# A nanobody at the surface of YsmB

The starting design is a 123-residue nanobody modelled against YsmB, a putative HTH-type transcriptional regulator from Bacillales.

Starting design: QVQLQESGGGLVQPGGSLRLSCAASGFTISDYAMSWVRQAPGEGREWVSDIFPGDGMTFYADSVKGRFTIARDNVKNTLYLLMDSLKSDDTAVYYCARLPPFDIFPKDPYSHWGQGTQVTVSS

Target: MAEAGILSYEMTGKMEKQLRLISSVIKETGRQMLKEYNLSPPQFIALQWISEKNGITIGELSSFMYFPFSTTTDLVDRIEEREFVKRVRDENDKRLVRIYLLPKGEESIKAVIRKRQEYLNTKFADFTEEEIAQFQDGLNKLYTEIRKDF

Predicted structure:
Amino acid sequence: MAEAGILSYEMTGKMEKQLRLISSVIKETGRQMLKEYNLSPPQFIALQWISEKNGITIGELSSFMYFPFSTTTDLVDRIEEREFVKRVRDENDKRLVRIYLLPKGEESIKAVIRKRQEYLNTKFADFTEEEIAQFQDGLNKLYTEIRKDF
Amino acid sequence: QVQLQESGGGLVQPGGSLRLSCAASGFTISDYAMSWVRQAPGEGREWVSDIFPGDGMTFYADSVKGRFTIARDNVKNTLYLLMDSLKSDDTAVYYCARLPPFDIFPKDPYSHWGQGTQVTVSS
């Protein structure tokens, strides 16, 4: 039985390029919101790691970001000063400092995502409801196939 | 401190129904993509269902589509899995998990998950 293999190399190549471009543009739109929060891209990535790893240490963050320890400390200093995060000394090990996301940090992450959503909404302005539904169905199928690998 | 606690598992006959619950604390459940995964004895983890943050778009593995429903109650900060038409193949430990933000690329997307709840469908 012929399967998805009837999909030509050229069609898959076009889809890969379009998906990569679309993703890049959507992410770039979010960078405008970073300027409004006075956040650099590395600071924003750090906020997401802190959000993901509850109570992450400076050493762990340094490892995840591939930054030297001193660079990571400086980065955390800046985002703590602006109240995106807070440091809490570990009660059992005074050498450990754990980093927690504050409401402003959480709000900045949400704001970036909402800006991306708003951008995407403007691009669907000329789509019919049926065209949007068909596009969503295709995305859902691809998501489901990729999700099986995790 | 992020914590997830599953409950509602048990022994059920084929064709029966169960509702699993996952109480979340330390974060707002509607702000994250949430997932159910299961693990049968001697097998790897199998993805069951996702619910996206915000408006809650849902996704299901082919093996459970049409039989299971993922839902959340934002007031109780609780995730649910409503399981209907249960089969012996559904026997597994079911885990609730919080997925990471999409902008970071962790190798293990299930760093936040609960203790699990056993579902046994007697054949």

Numbering is sequential along each chain, not by an antibody scheme. The binder's CDR3 lies against the target helix bearing Q48, W49 and E52. CDR2 and framework residue W47 face a second target helix, bearing N140, Y143, T144 and R147, and CDR1 reaches both. All structures and effects on binding described here come from computation, not experiment. Each mutant is made from, and compared with, the best design so far, called the template.

## Contacts around target E52 and R147

Problem 1. Binder F52 rests against target Y143, and binder S111 hydrogen-bonds to target E52. How does the F52L, S111T mutant compare with the template?

Solution. It probably underperforms the template. T111 keeps the hydrogen bond and, along with binder P106, gains contact with target W49, but L52 only grazes target Y143. The lost aromatic packing may outweigh those gains.

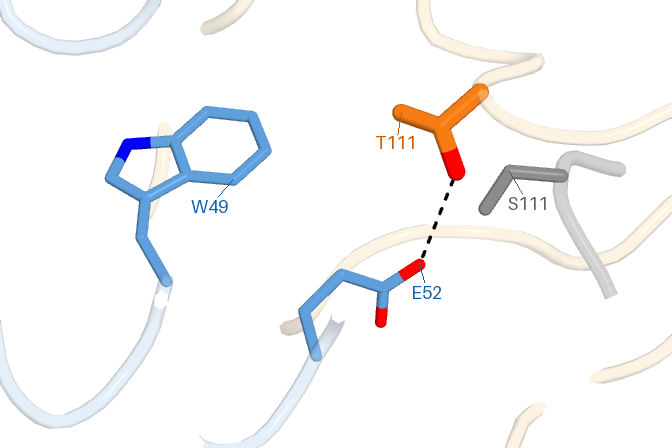
S111T beside target W49 and E52, with the old side chain gray, the new one orange and target residues blue. Here and below, any dashes link polar atoms that lie close in one sampled model; some don't hold up in repeat predictions, and the text doesn't count them.

Problem 2. Binder S35 hydrogen-bonds to target R147. If I introduce S35V, does binding go down?

Solution. Yes, predicted binding drops sharply, and the mutant cannot be placed reliably. Valine has no hydroxyl and adds a branch, so the arginine probably needs a small polar neighbor here.

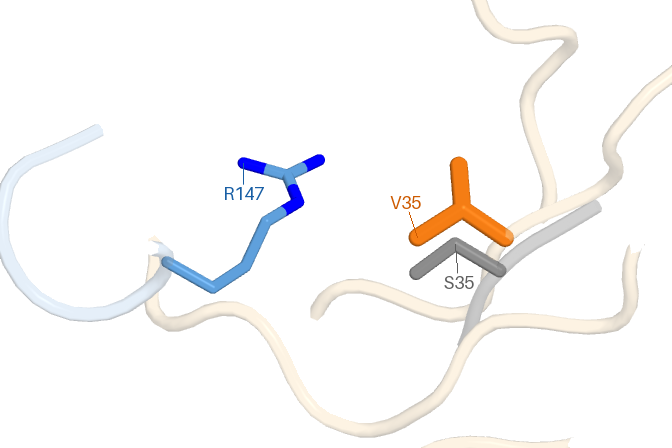
S35V beside target R147.

Problem 3. Binder Y32 hydrogen-bonds to target S51, F59 lies against target N140 and Y143, and D103 bonds to target Q48 and R116. Up, down or flat: how do Y32H, F59Y and D103L together affect binding?

Solution. Down, by prediction, with the docking left uncertain. Leucine cannot keep the salt bridge to target R116, though any of the substitutions could contribute.

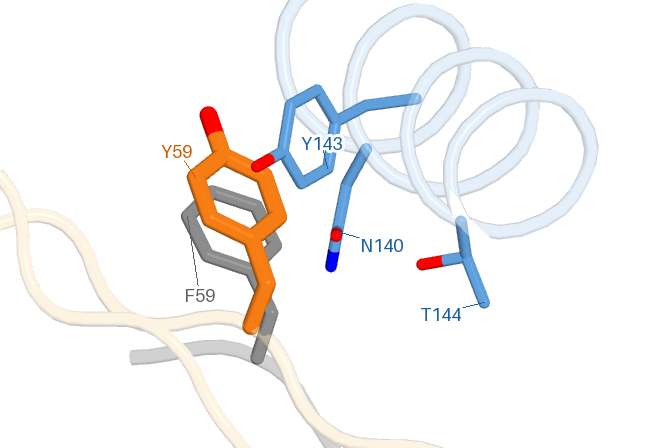
F59Y near target N140, Y143 and T144.

Problem 4. Binder F59 covers target N140 and Y143, while H112 touches target E52 and hydrogen-bonds to its backbone. How does F59K with H112I fare?

Solution. It probably falls far short of the template, and no dependable binding mode emerges. Lysine gives up a flat packing surface and isoleucine a hydrogen-bonding side chain, and either loss may matter.

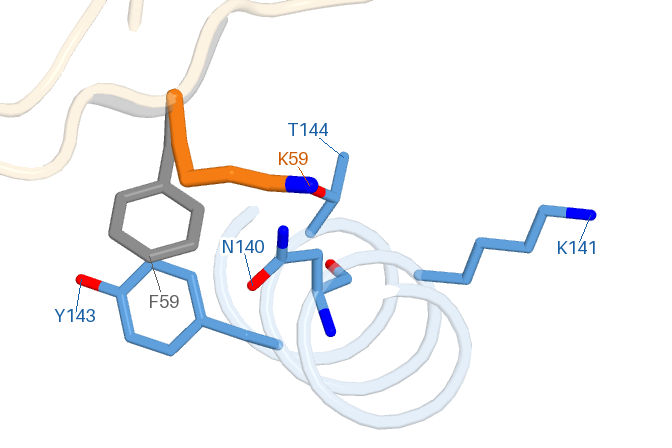
F59K laid onto the template's pose, near target N140, K141, Y143 and T144.

Problem 5. Binder S111 and H112 both hydrogen-bond to target E52. Does binding go down with S111K and H112Y?

Solution. Yes, it is predicted to drop. K111 meets target F64 and Y112 lies against target E52 and K53, but both hydrogen bonds disappear, and binder I104 leaves target Q48 and E52. The new packing seems a poor exchange.

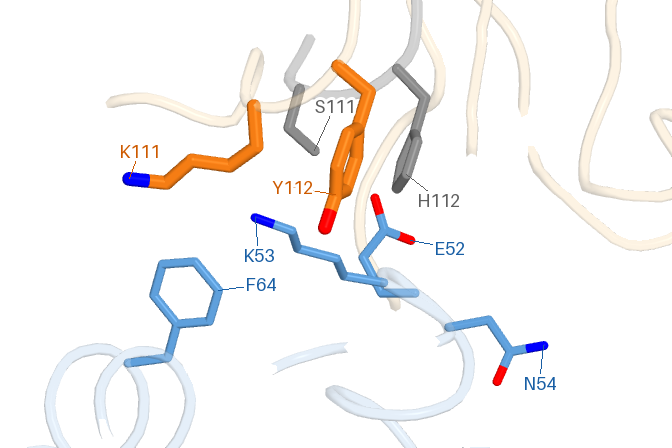
H112Y and S111K among target E52, K53, N54 and F64.

## CDR2 and the neighboring loops

Problem 6. Binder D50 forms a salt bridge with target R147 and a hydrogen bond with target Y143, which binder F52 and F59 also touch. Is binding up, down or flat with D50Y, F52M and F59W?

Solution. Far down in the prediction, with no trustworthy placement. Removing the arginine's charge partner while adding larger rings may both unpair and crowd this patch.

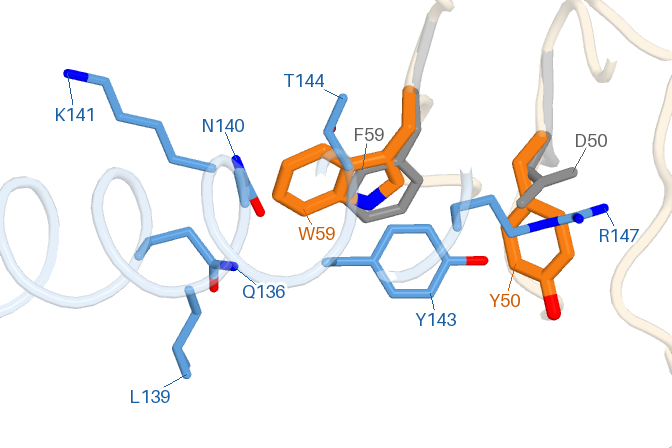
F59W and D50Y laid onto the template's pose, near target N140, Y143, T144 and R147.

Problem 7. Binder D31 pairs with target K110 but sits near the like charge of target E106. L99 touches target R147, and P100 target E52. How does the D31G, L99Y, P100K mutant perform?

Solution. Probably far below the template. Its position is unresolved, so contacts cannot settle the cause. The missing salt bridge and floppier loops are both candidates.

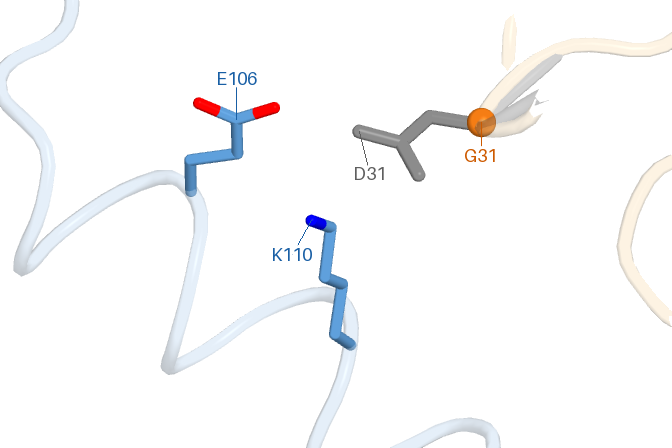
D31G laid onto the template's pose, near target E106 and K110.

Problem 8. Binder F52 touches target Y143, L99 target R147, and D103 target Q48 and R116. If I introduce F52N, L99R and D103E, does binding fall?

Solution. Yes, it is expected to fall steeply, and no clear complex forms in the model. R99 may repel target R147, although the lost ring and lengthened acid could also hurt.

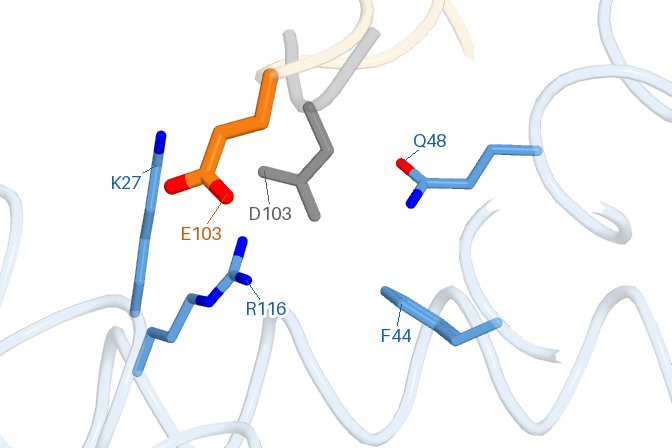
D103E laid onto the template's pose, near target K27, F44, Q48 and R116.

Problem 9. Binder F52 and F59 share target Y143, and F59 also meets target N140. Up, down or flat: what do F52L and F59R do to binding?

Solution. Predicted binding goes far down, and the binder's orientation is uncertain. Losing both rings may strip too much packing, and R59 brings positive charge toward a target helix already carrying K141 and R147.

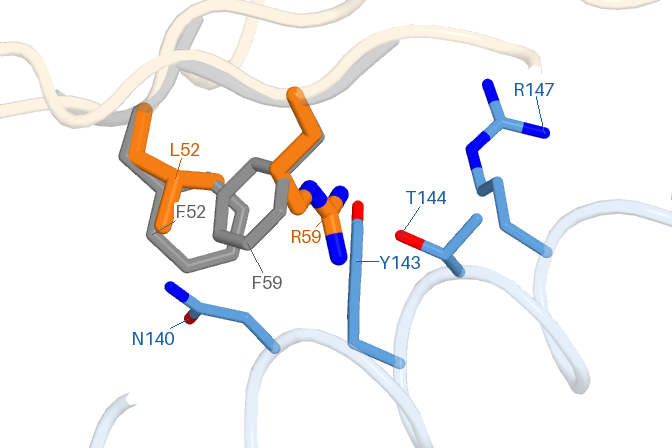
F59R and F52L laid onto the template's pose, near target N140, Y143, T144 and R147.

Problem 10. Binder D50 bonds to both target Y143 and R147. How does D50E alone compare with the template?

Solution. It probably underperforms, and its docking is unreliable. Glutamate keeps the charge but adds a methylene, suggesting that this site needs a particular reach as well as an acid.

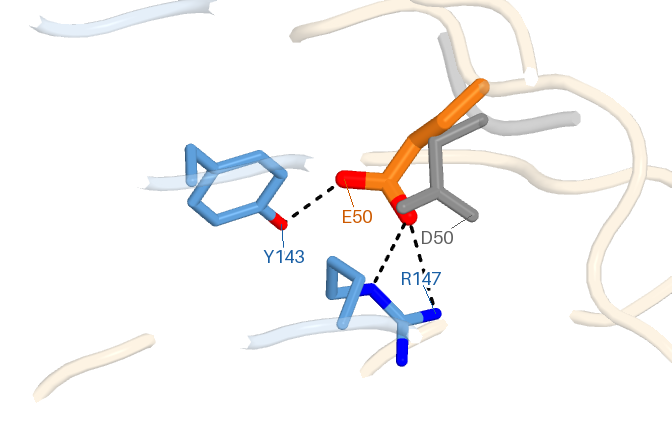
D50E beside target Y143 and R147.

## CDR3 and the edge of CDR2

Problem 11. Binder P101 rests on target E52, and P109 just brushes target F150. If I introduce P101R and P109L, does binding go down?

Solution. No, predicted binding goes up, and this mutant becomes the template. R101 forms a salt bridge with target E106, hydrogen-bonds to target S51 and, through its backbone, to target E52, and lies along target I113. L109 settles against target F150. Binder F102 now engages target F44, Q48 and I113, although D103 loses contacts with target Q48. Removing the prolines may let the loop fit more closely, but neither substitution is tested alone.

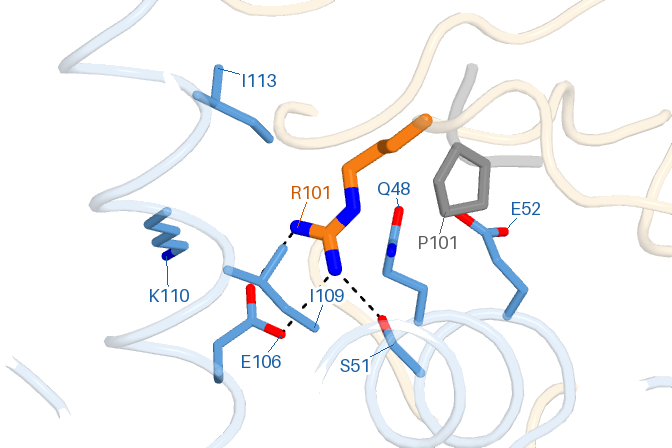
P101R among target S51, E52, E106 and I113.

Problem 12. Binder F59 still lies against target N140 and Y143. Is binding up, down or flat with F59Q?

Solution. Up, as computed, so Q59 joins the template. It keeps both contacts and adds a hydrogen bond to target T144. Elsewhere, binder D50 gains packing with target Y143, while D62 loses its salt bridge to target K148. A neutral amide seems well matched to this polar stretch of helix.

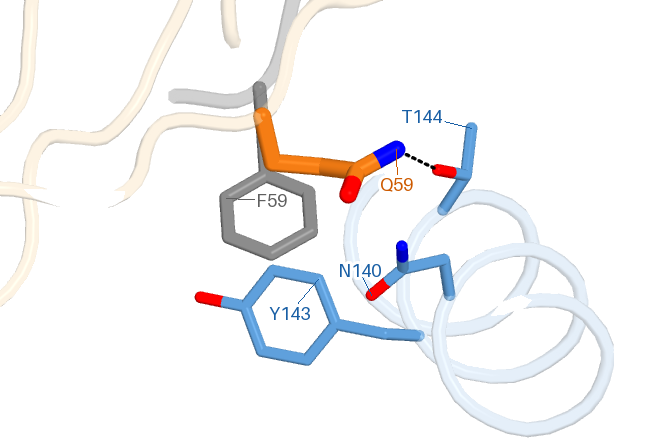
F59Q beside target N140, Y143 and T144.

Problem 13. Binder F52 touches target Y143, I104 touches target Q48 and W49, and Y110 hydrogen-bonds to target R147 while resting on target F150. How does the F52I, I104L, Y110F mutant fare?

Solution. It probably trails the template by a wide margin. L104 keeps its partners and adds target E52, but I52 makes no lasting contact, and F110 retains only target F150. The missing ring at 52 and hydroxyl at 110 are plausible causes.

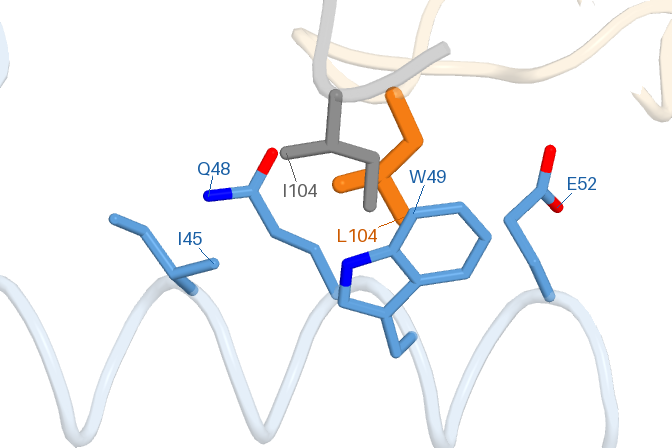
I104L near target I45, Q48, W49 and E52.

Problem 14. Binder D55 has no stable contact, R98 forms a salt bridge with target E52 and bonds to its backbone, and F102 sits among target F44, Q48, I109, I113 and R116. Do D55G, R98Y and F102L lower binding?

Solution. No, it is predicted to rise, and all three enter the template. G55 stays free of the target, and Y98 keeps the backbone bond. L102 trades target R116 for V112, while binder Q1 and V2 reach target R98 and N54, respectively. Leucine may fit the largely hydrophobic pocket better, and the newly engaged N-terminus may help, but the credit belongs to the set.

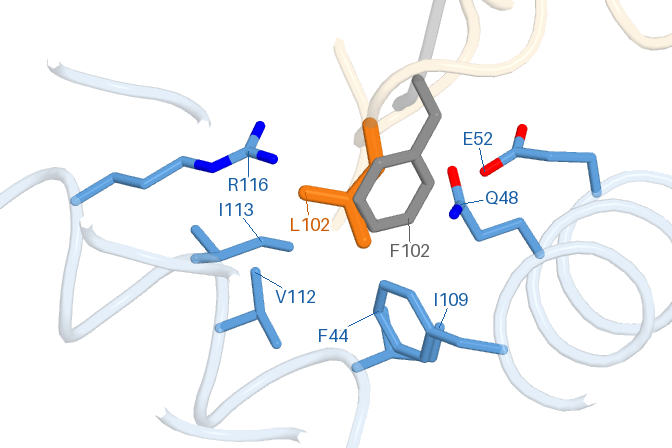
F102L among target F44, Q48, I109, V112, I113 and R116.

## Along the target's Q48 helix

Problem 15. Binder F52 touches target Y143. D103 pairs with target R116, touches target K27 and bonds through its backbone to target Q48. Up, down or flat for F52V with D103Y?

Solution. Sharply down, by prediction. V52 holds no steady contact, Y103 only skims target E52, and the binder's N-terminus loses contacts. Giving up a ring and a salt bridge probably loosens both sides of the interface.

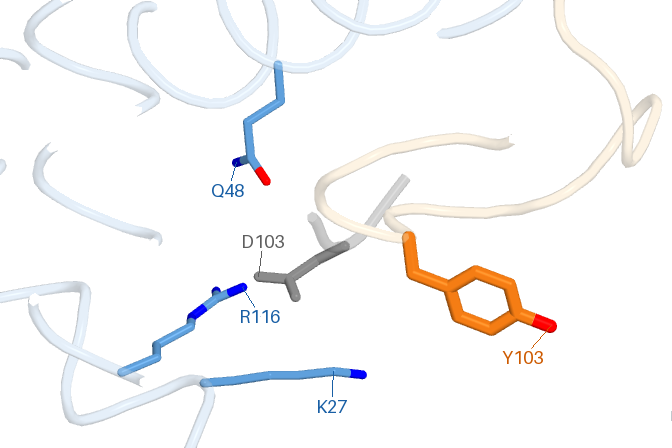
D103Y with target K27, Q48 and R116.

Problem 16. Binder Y98 hydrogen-bonds to the backbone of target E52, and L109 rests on target F150. How does Y98F with L109N compare with the template?

Solution. It probably does worse. F98 disengages, N109 only brushes target W49 and E52, and binder V2 leaves target N54. The tyrosine hydroxyl, the leucine's nonpolar surface or both appear useful.

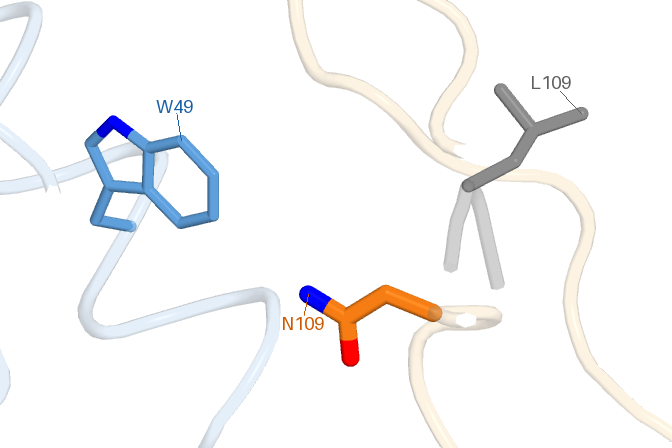
L109N near target W49, with the template laid onto the mutant's pose.

Problem 17. Binder R101 bonds to target S51, E52 and E106 and lies along target I109 and I113. I104 contacts target Q48, W49 and E52. If I introduce R101I and I104W, does binding go down?

Solution. Yes, modelled binding drops greatly, and the binder shifts. I101 keeps only target I109, and W104 only target W49. Isoleucine cannot reproduce arginine's polar network, and tryptophan may be too bulky for its site.

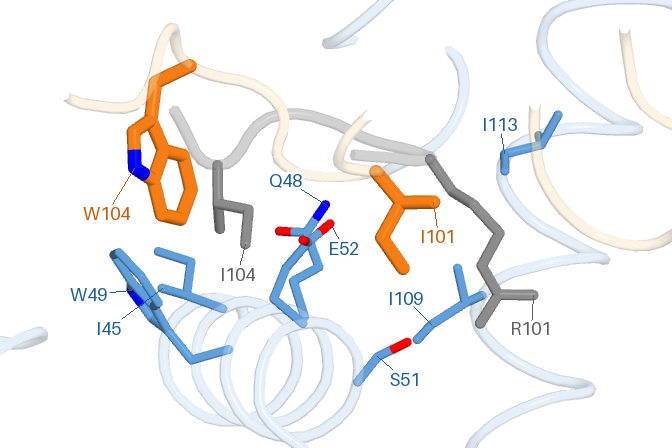
R101I and I104W near target Q48, W49, S51, E52, I109 and I113.

Problem 18. Binder L99 lightly touches target E52, Y143 and R147, and P100 grazes target E52. Is binding up, down or flat with L99H and P100G?

Solution. Down, in the prediction. Both new residues remain marginal contacts, which explains little. Binder V2 and I104 lose backbone hydrogen bonds and Y110 loses packing with target R147, so the original pair may support the loop's shape.

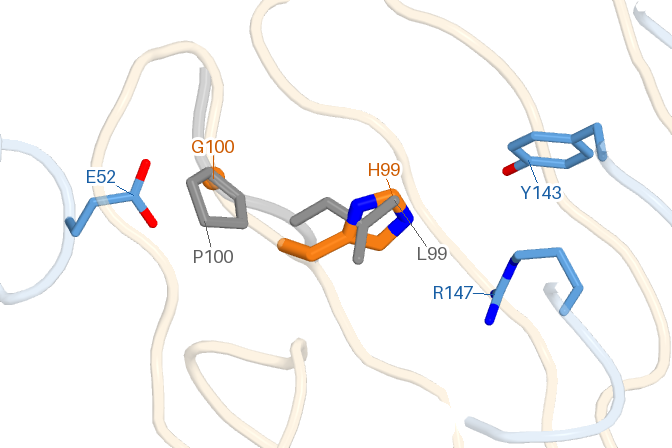
L99H and P100G near target E52, Y143 and R147.

## The whole interface

The best design is the mutant from Problem 14, carrying D55G, F59Q, R98Y, P101R, F102L and P109L. It is predicted to bind far better than the start, and its interface is modelled with confidence.

Final design: QVQLQESGGGLVQPGGSLRLSCAASGFTISDYAMSWVRQAPGEGREWVSDIFPGGGMTQYADSVKGRFTIARDNVKNTLYLLMDSLKSDDTAVYYCAYLPRLDIFPKDLYSHWGQGTQVTVSS

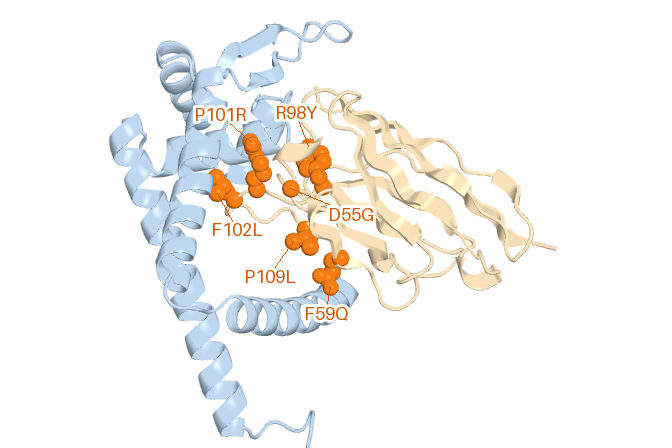
The final complex, with the target pale blue, the binder pale orange and side chains that differ from the start as orange spheres.

Around target Y143 and R147, the predictions favor closely fitted polar groups on the binder: serine at 35, aspartate at 50 and glutamine at 59, each supported by a single substitution. They also appear to favor phenylalanine at 52 and tyrosine at 110, though these only change in combination.

In CDR3, where all the evidence comes from combinations, the predictions favor tyrosine at 98, arginine at 101 facing target E52 and E106, and aspartate at 103 facing target R116. Medium-sized hydrophobic side chains complete the fit: L102 in the pocket by target F44 and V112, I104 on target W49, and L109 on target F150.

The predictions argue against removing or lengthening the polar partners of target R147. More tentatively, they disfavor positive charge at binder positions 59 and 99, large rings at 103 and 104, and replacing L99 and P100 merely because they make little contact.